Mutational study of a minibinder against a bacterial DUF192 domain-containing protein

The surface that the binder covered on its target, a bacterial DUF192 domain-containing protein, was made mostly of loops. It displayed tryptophan, phenylalanine, leucine and isoleucine side chains, with arginine adding positive charge to an otherwise hydrophobic patch. All structures and binding effects were predicted, not measured, and may be in error.

Target sequence: MAPSIAPTLLCVRNQTRGTVLCPRAMLARSFRDSTRGLLGRPQLSPDEGMLIEAAPFLPLMWMHTFFMAYPIDIVFLGQDNMVMKIQASLEPWRLSAIVFGARKAIELAAGAALEAKTAEGDFISLKTI

Starting binder, 66 residues: FNELDAILITAYGAVELLEELGIPLTEKHKKLLAEIEEAAKKGDVKKAQDVLSDFMKEVEKELKKH

Here is the predicted structure of the unmutated complex.
Amino acid sequence: MAPSIAPTLLCVRNQTRGTVLCPRAMLARSFRDSTRGLLGRPQLSPDEGMLIEAAPFLPLMWMHTFFMAYPIDIVFLGQDNMVMKIQASLEPWRLSAIVFGARKAIELAAGAALEAKTAEGDFISLKTI
Amino acid sequence: FNELDAILITAYGAVELLEELGIPLTEKHKKLLAEIEEAAKKGDVKKAQDVLSDFMKEVEKELKKH
């Protein structure tokens, strides 16, 4: 087993609402890694999430739930970390909507976006922990 | 770029994964892939997405065998 670098962890806060959207989000390394991760992605616990950054040459993002057992919330952010779209409770074995202009996506346990009162137009703070 | 492009890219990425692992495509995989391509050609997003789900479940079955 090759040694790996420990993942960067981020606290994701909804600055607009004063809530915590995700206390422990793991930064994914690349868009291409999310495709290859079909085999080994563990189910997220309620306080875990994943931050995925857009491919640098694509002006858009989409996500998927293949190989997952439970639905997730997906929050798409623009360049200024403004929420552009929320896809709540995306069922397993589906693709998300395509979000033009999105530069980041946050995958969360289903219901987390609602619990944090997150809406389109809100601003998100990402802080390394 | 649209939903049909994302669907096709996902399907072809799964084919690449199977090839990288040395797992040959089954006849069912080939049939489902052709159905995805046909639905995409017609612009039928819902059908293409539904068949993609079936295709990816068959990929899962093959991965579990190996």

The binder met this surface mainly through helices 1 and 3. On helix 1, Ala6 and Ile9 lay against target Trp62, and Thr10 against target Phe66. On helix 3, Leu52 met target Phe66 and Leu95, while Met56 reached target Phe66, Phe67 and Trp93. Each round mutated the best binder so far, called the parent, and was judged against it.

Round 1 tested Glu3Trp + Glu60Phe, and predicted binding was greatly reduced. In the parent, Glu3 on helix 1 rested on target Ile98, and Glu60 on helix 3 on target Phe67 and Trp93. Aromatic rings might seem suited to such partners, but the variant could not be placed reliably, and neither mutation could be singled out.

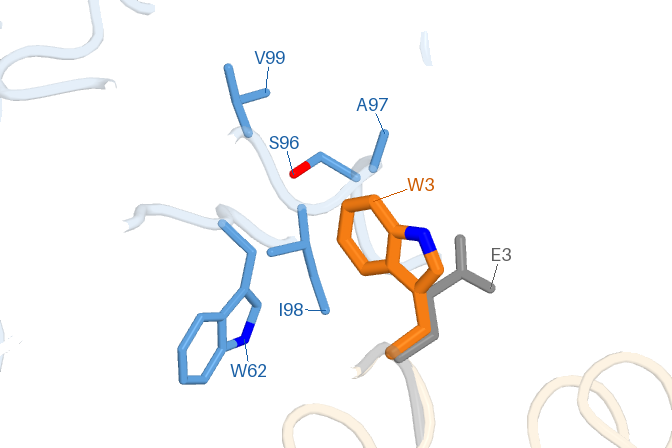
Glu3Trp overlaid on the parent's pose, with the old side chain in gray, the new one in orange, and target Trp62, Ile98 and their neighbors in blue. Only one of the repeated predictions is pictured each time, with dashes for its possible hydrogen bonds; the discussion ignores those that don't recur across predictions.

In round 2, Ala6Met + Ile7Trp came out far behind in the prediction. Both sites were on helix 1, where Ala6 had sat against target Trp62 and Ile7 had grazed target Leu95. No dependable complex emerged, possibly because the larger side chains held the helix away from the target.

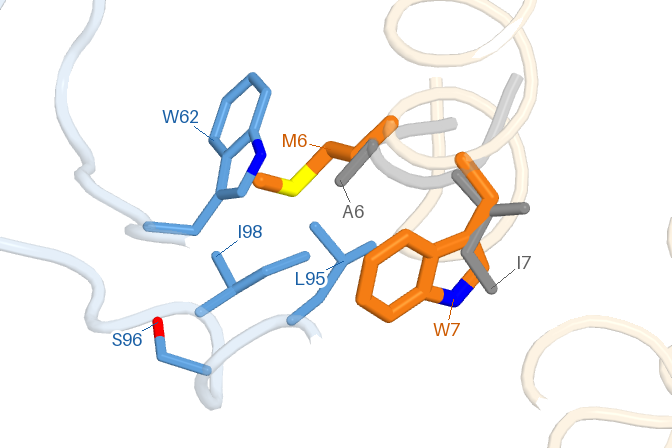
Ala6Met + Ile7Trp overlaid on the parent's pose, with target Trp62, Leu95 and Ile98.

Round 3 paired Ala6Tyr + Met56Val and gave much weaker predicted binding. Tyrosine added bulk where alanine had met target Trp62, while valine shortened the side chain that had spanned target Phe66, Phe67 and Trp93. Valine also favors helices less than methionine does. With the binding mode left uncertain, either mutation could have been responsible.

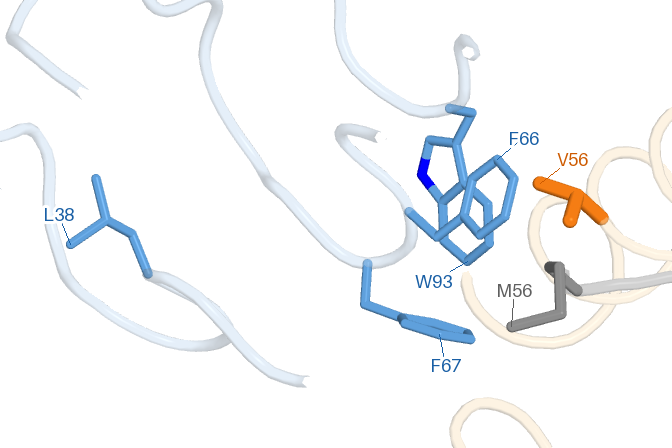
Met56Val with target Leu38, Phe66, Phe67 and Trp93.

With Glu60Tyr in round 4, predicted binding was essentially unchanged, and the mutation was not kept. Tyrosine lay against target Phe67 and Trp93, as glutamate had. Elsewhere, binder Asp50 gained a salt bridge to target Arg94 and binder Ser53 settled against target Trp93, but binder Ile9 and Leu63 lost touch with target Trp62 and Phe67, respectively. These shifts may have offset one another.

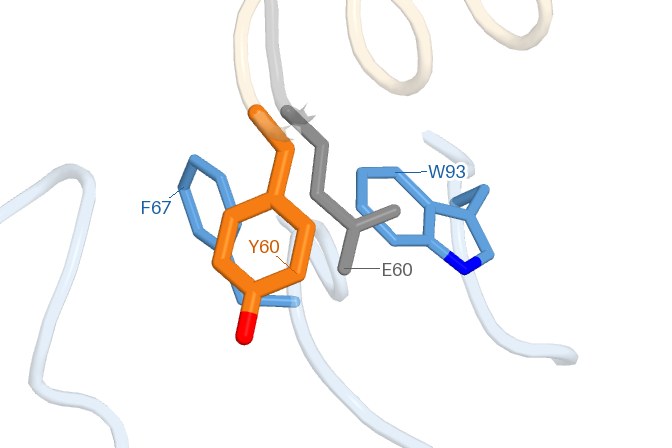
Glu60Tyr with target Phe67 and Trp93.

Round 5 introduced Glu20Met + Asp50Tyr, which sharply reduced predicted binding. Glu20 on helix 1 had no consistent partner, and Asp50 on helix 3 only brushed target Arg94, so the old contacts did little to explain why the variant lacked a credible pose. Removing negative charge near target arginines may have contributed.

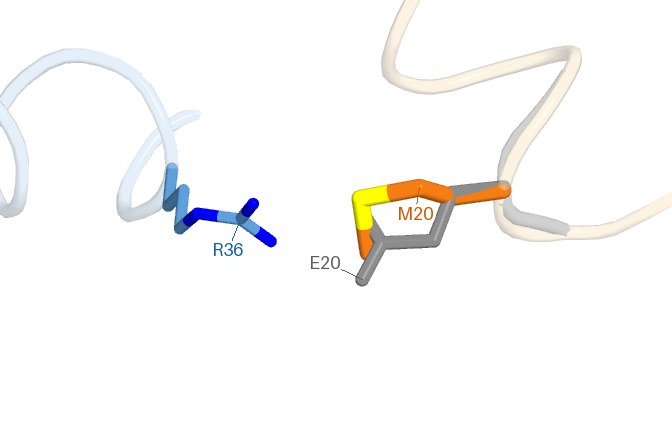
Glu20Met overlaid on the parent's pose, with target Arg36.

Round 6 tested Ala6Tyr alone, and predicted binding was much weaker. The alanine's contact with target Trp62 gave way to an interface that could not be modelled with confidence. This mutation was therefore sufficient for a loss like that of round 3. Together with round 2, it suggested that position 6 had room only for a small side chain.

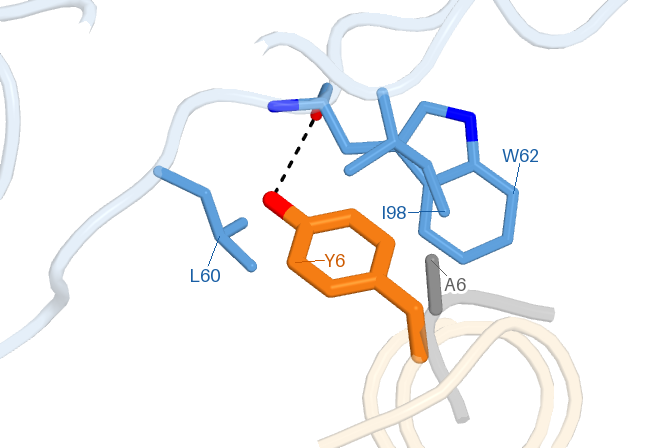
Ala6Tyr with target Leu60, Trp62 and Ile98.

In round 7, Leu17Glu improved predicted binding, and the variant became the parent. On helix 1, leucine had rested on target Leu39, whereas glutamate lay against target Arg36. An acidic side chain plausibly suited this positively charged neighbor, although the modelled contact was packing and not a salt bridge. Binder Asp50 also gained a salt bridge to target Arg94, a contact that had appeared without net benefit in round 4.

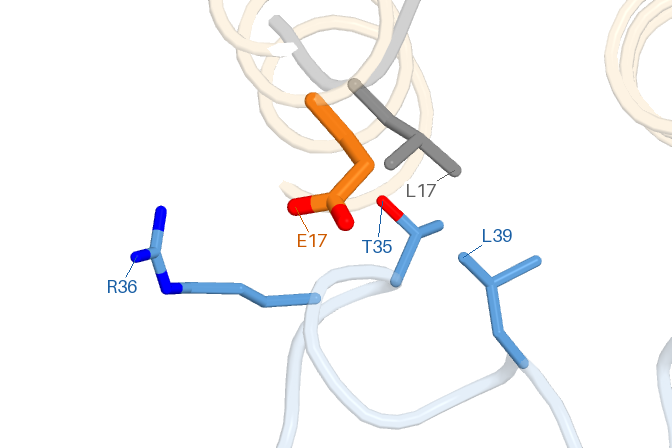
Leu17Glu with target Thr35, Arg36 and Leu39.

Ile7Met + Ile9Lys, in round 8, came out behind the new parent in the prediction. Binder positions 7 and 9 kept their respective partners, target Leu95 and Trp62. Binder Thr10 gained a hydrogen bond to target Trp62, but binder Asp50 lost its salt bridge to target Arg94. That loss, or a looser fit of the more flexible side chains, may have outweighed the new bond.

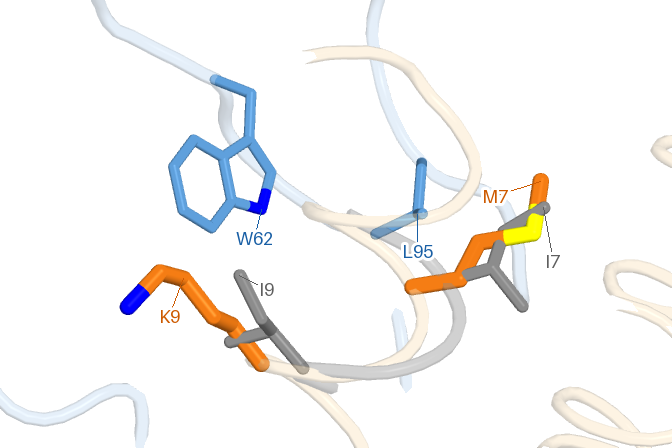
Ile7Met + Ile9Lys with target Trp62 and Leu95.

Round 9 combined Ile9Met + Ala14Tyr, and predicted binding fell steeply. On helix 1, Ile9 had leaned on target Trp62 and Ala14 had made marginal contact with target Thr35. The variant had no well-defined placement. Crowding by the tyrosine was a plausible cause, but its effect was not separated from that of the methionine.

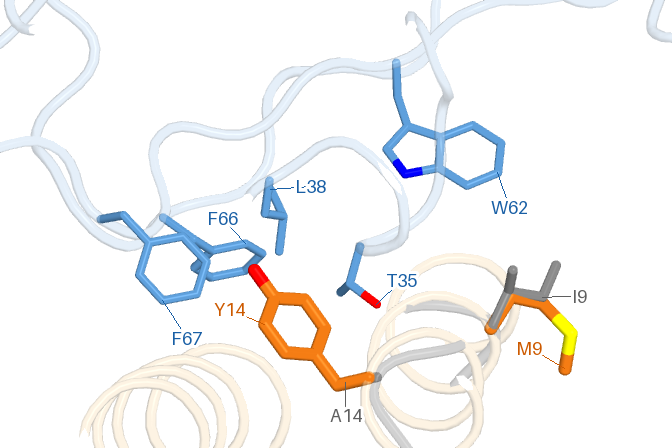
Ile9Met + Ala14Tyr overlaid on the parent's pose, with target Thr35, Leu38, Trp62, Phe66 and Phe67.

In round 10, Glu20Asp left predicted binding about the same, and the parent was retained. In this parent, Glu20 formed a salt bridge with target Arg36, while the shorter aspartate made no lasting contact. The bridge apparently contributed little, as is common for ion pairs exposed to water.

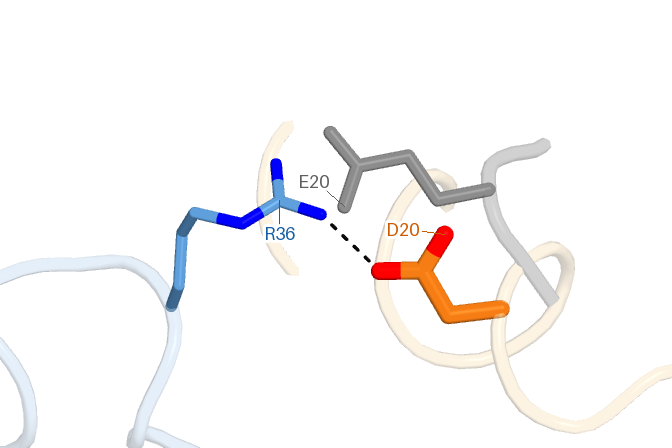
Glu20Asp with target Arg36.

Round 11 tested Lys57Ile + Glu60Met, which came out far behind in the prediction. On helix 3, both original residues had lain against target Trp93, and Glu60 also against target Phe67; no reliable contacts could be assigned to their replacements. Lysine and glutamate can cover a ring with their carbon chains while keeping their charged tips in water, an arrangement that the hydrophobic pair may have upset.

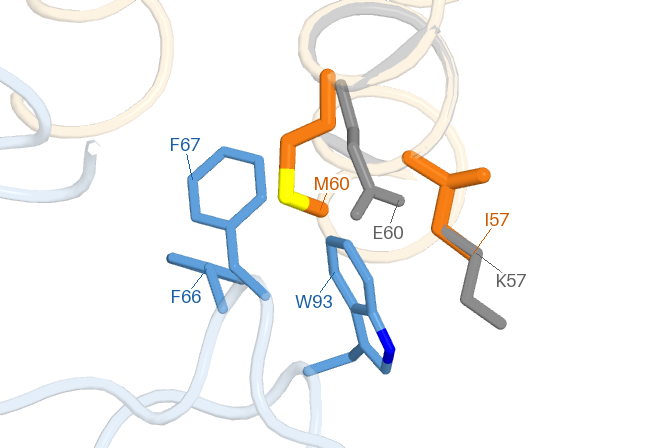
Lys57Ile + Glu60Met overlaid on the parent's pose, with target Phe66, Phe67 and Trp93.

With Thr10His + Leu63Ile in round 12, predicted binding was greatly reduced. Binder Thr10 had fitted against target Phe66 and Leu95, and Leu63 on helix 3 against target Leu39 and Phe67. The variant found no convincing orientation. A bulky ring at position 10 or altered branching at position 63 could have spoiled the fit.

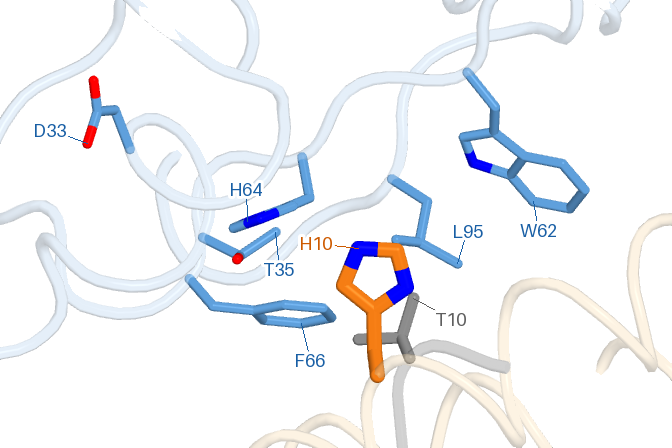
Thr10His with target Trp62, His64, Phe66, Leu95 and their neighbors.

Round 13 introduced Glu17Asp + Met56Leu and gave much weaker predicted binding. Both mutations preserved chemical character but shortened the reach of side chains that had met target Arg36 and the target's Phe66, Phe67 and Trp93 cluster, respectively. Length may have mattered at either site, although the complex was too uncertain to show this.

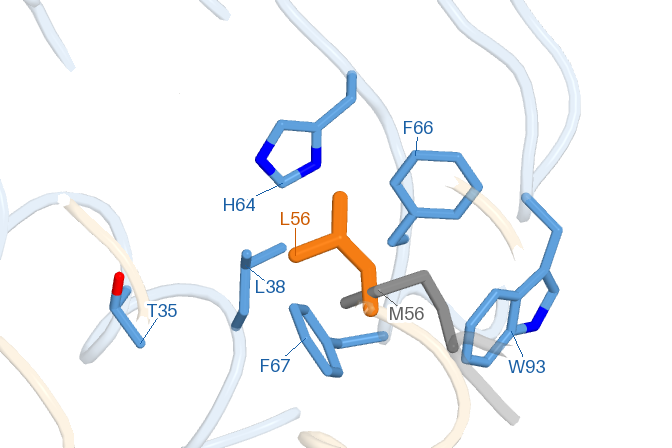
Met56Leu with target Phe66, Phe67, Trp93 and their neighbors.

In round 14, Thr10Glu came out ahead in the prediction and was carried forward with Leu17Glu. Glutamate preserved threonine's packing against target Phe66 and Leu95 and added a hydrogen bond to target Trp62, while binder Met56 lost contact with target Phe67. The gain probably reflected a longer, flexible side chain that could offer a hydrogen-bond acceptor without giving up its nonpolar contacts.

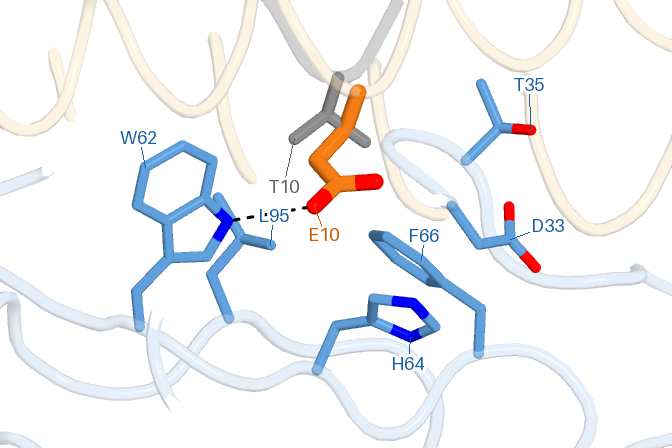
Thr10Glu with target Trp62, His64, Phe66, Leu95 and their neighbors.

Round 15 tested Gln49His, and predicted binding was far weaker. Gln49 on helix 3 had rested against target Arg94, and the histidine variant could not be positioned with any certainty. The parent's contact offered no clear explanation for so large an effect.

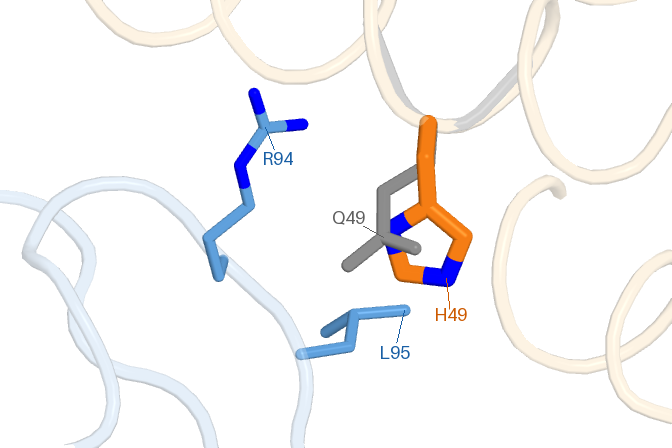
Gln49His overlaid on the parent's pose, with target Arg94 and Leu95.

In round 16, Gln49His + Glu60Asp improved predicted binding, and both mutations were kept. Where glutamine had only packed against target Arg94, His49 packed against target Arg94 and Leu95 and formed hydrogen bonds to that arginine and to the leucine's backbone. Asp60 retained glutamate's contacts with target Phe67 and Trp93. Binder Ser53 gained a hydrogen bond to target Arg94, and binder Leu63 left target Leu39. Comparison with round 15 showed that histidine was tolerated only alongside aspartate, perhaps because the shorter acid let helix 3 settle differently. Glu60Asp was not tested alone, so its independent effect remained unknown.

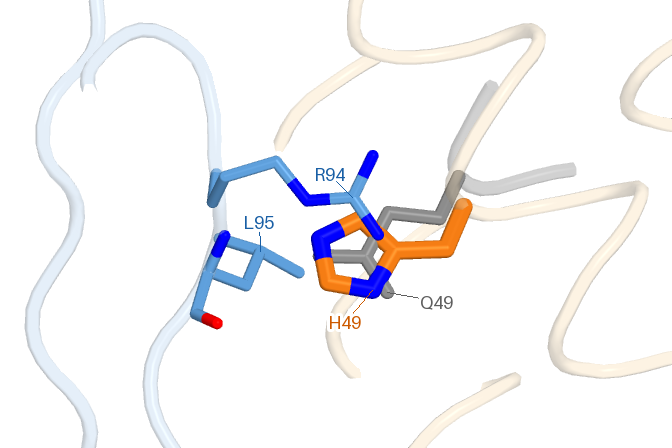
Gln49His with target Arg94 and Leu95.

The best design overall carried Thr10Glu + Leu17Glu + Gln49His + Glu60Asp. Its predicted binding was much stronger than that of the starting binder, and its interface was modelled with confidence.

Final binder sequence: FNELDAILIEAYGAVEELEELGIPLTEKHKKLLAEIEEAAKKGDVKKAHDVLSDFMKEVDKELKKH

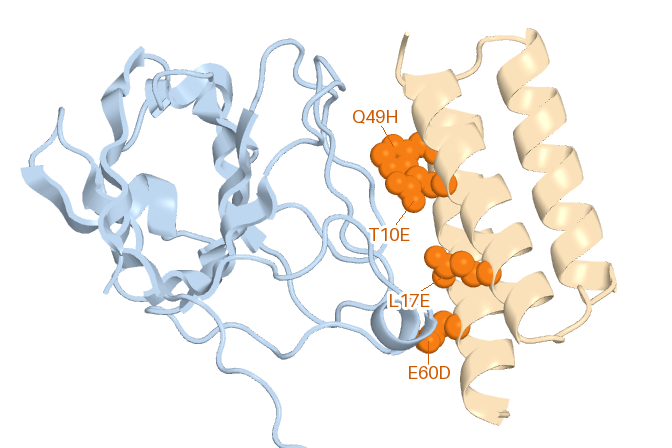
The whole final complex, with the target in pale blue, the binder in pale orange and the side chains that differ from the start as orange spheres.

For this target, the predictions favored a close-fitting hydrophobic core supported by polar side chains that also packed. Binder Phe1, a small Ala6 and Ile9 covered target Trp62, while binder Ile7, Leu52 and a long, flexible Met56 together covered target Leu95, Phe66 and Trp93. On helix 1, glutamate was favored at position 10, bonding to target Trp62, and at position 17, which first met target Arg36 but lay against target Leu38 in the final model. On helix 3, His49, Asp50 and Ser53 gave target Arg94 polar partners, and Lys57 and Asp60 lay against target Trp93, with His49 favored only in combination with Asp60.

The predictions argued most directly against a bulky residue at position 6 and against introducing His49 on its own. Paired mutations that enlarged helix 1 side chains, shortened Met56 or exchanged charged residues for hydrophobic ones also fared poorly, although the individual causes were mostly unresolved. Despite the target's aromatic surface, no variant that added a tryptophan, tyrosine or phenylalanine improved predicted binding.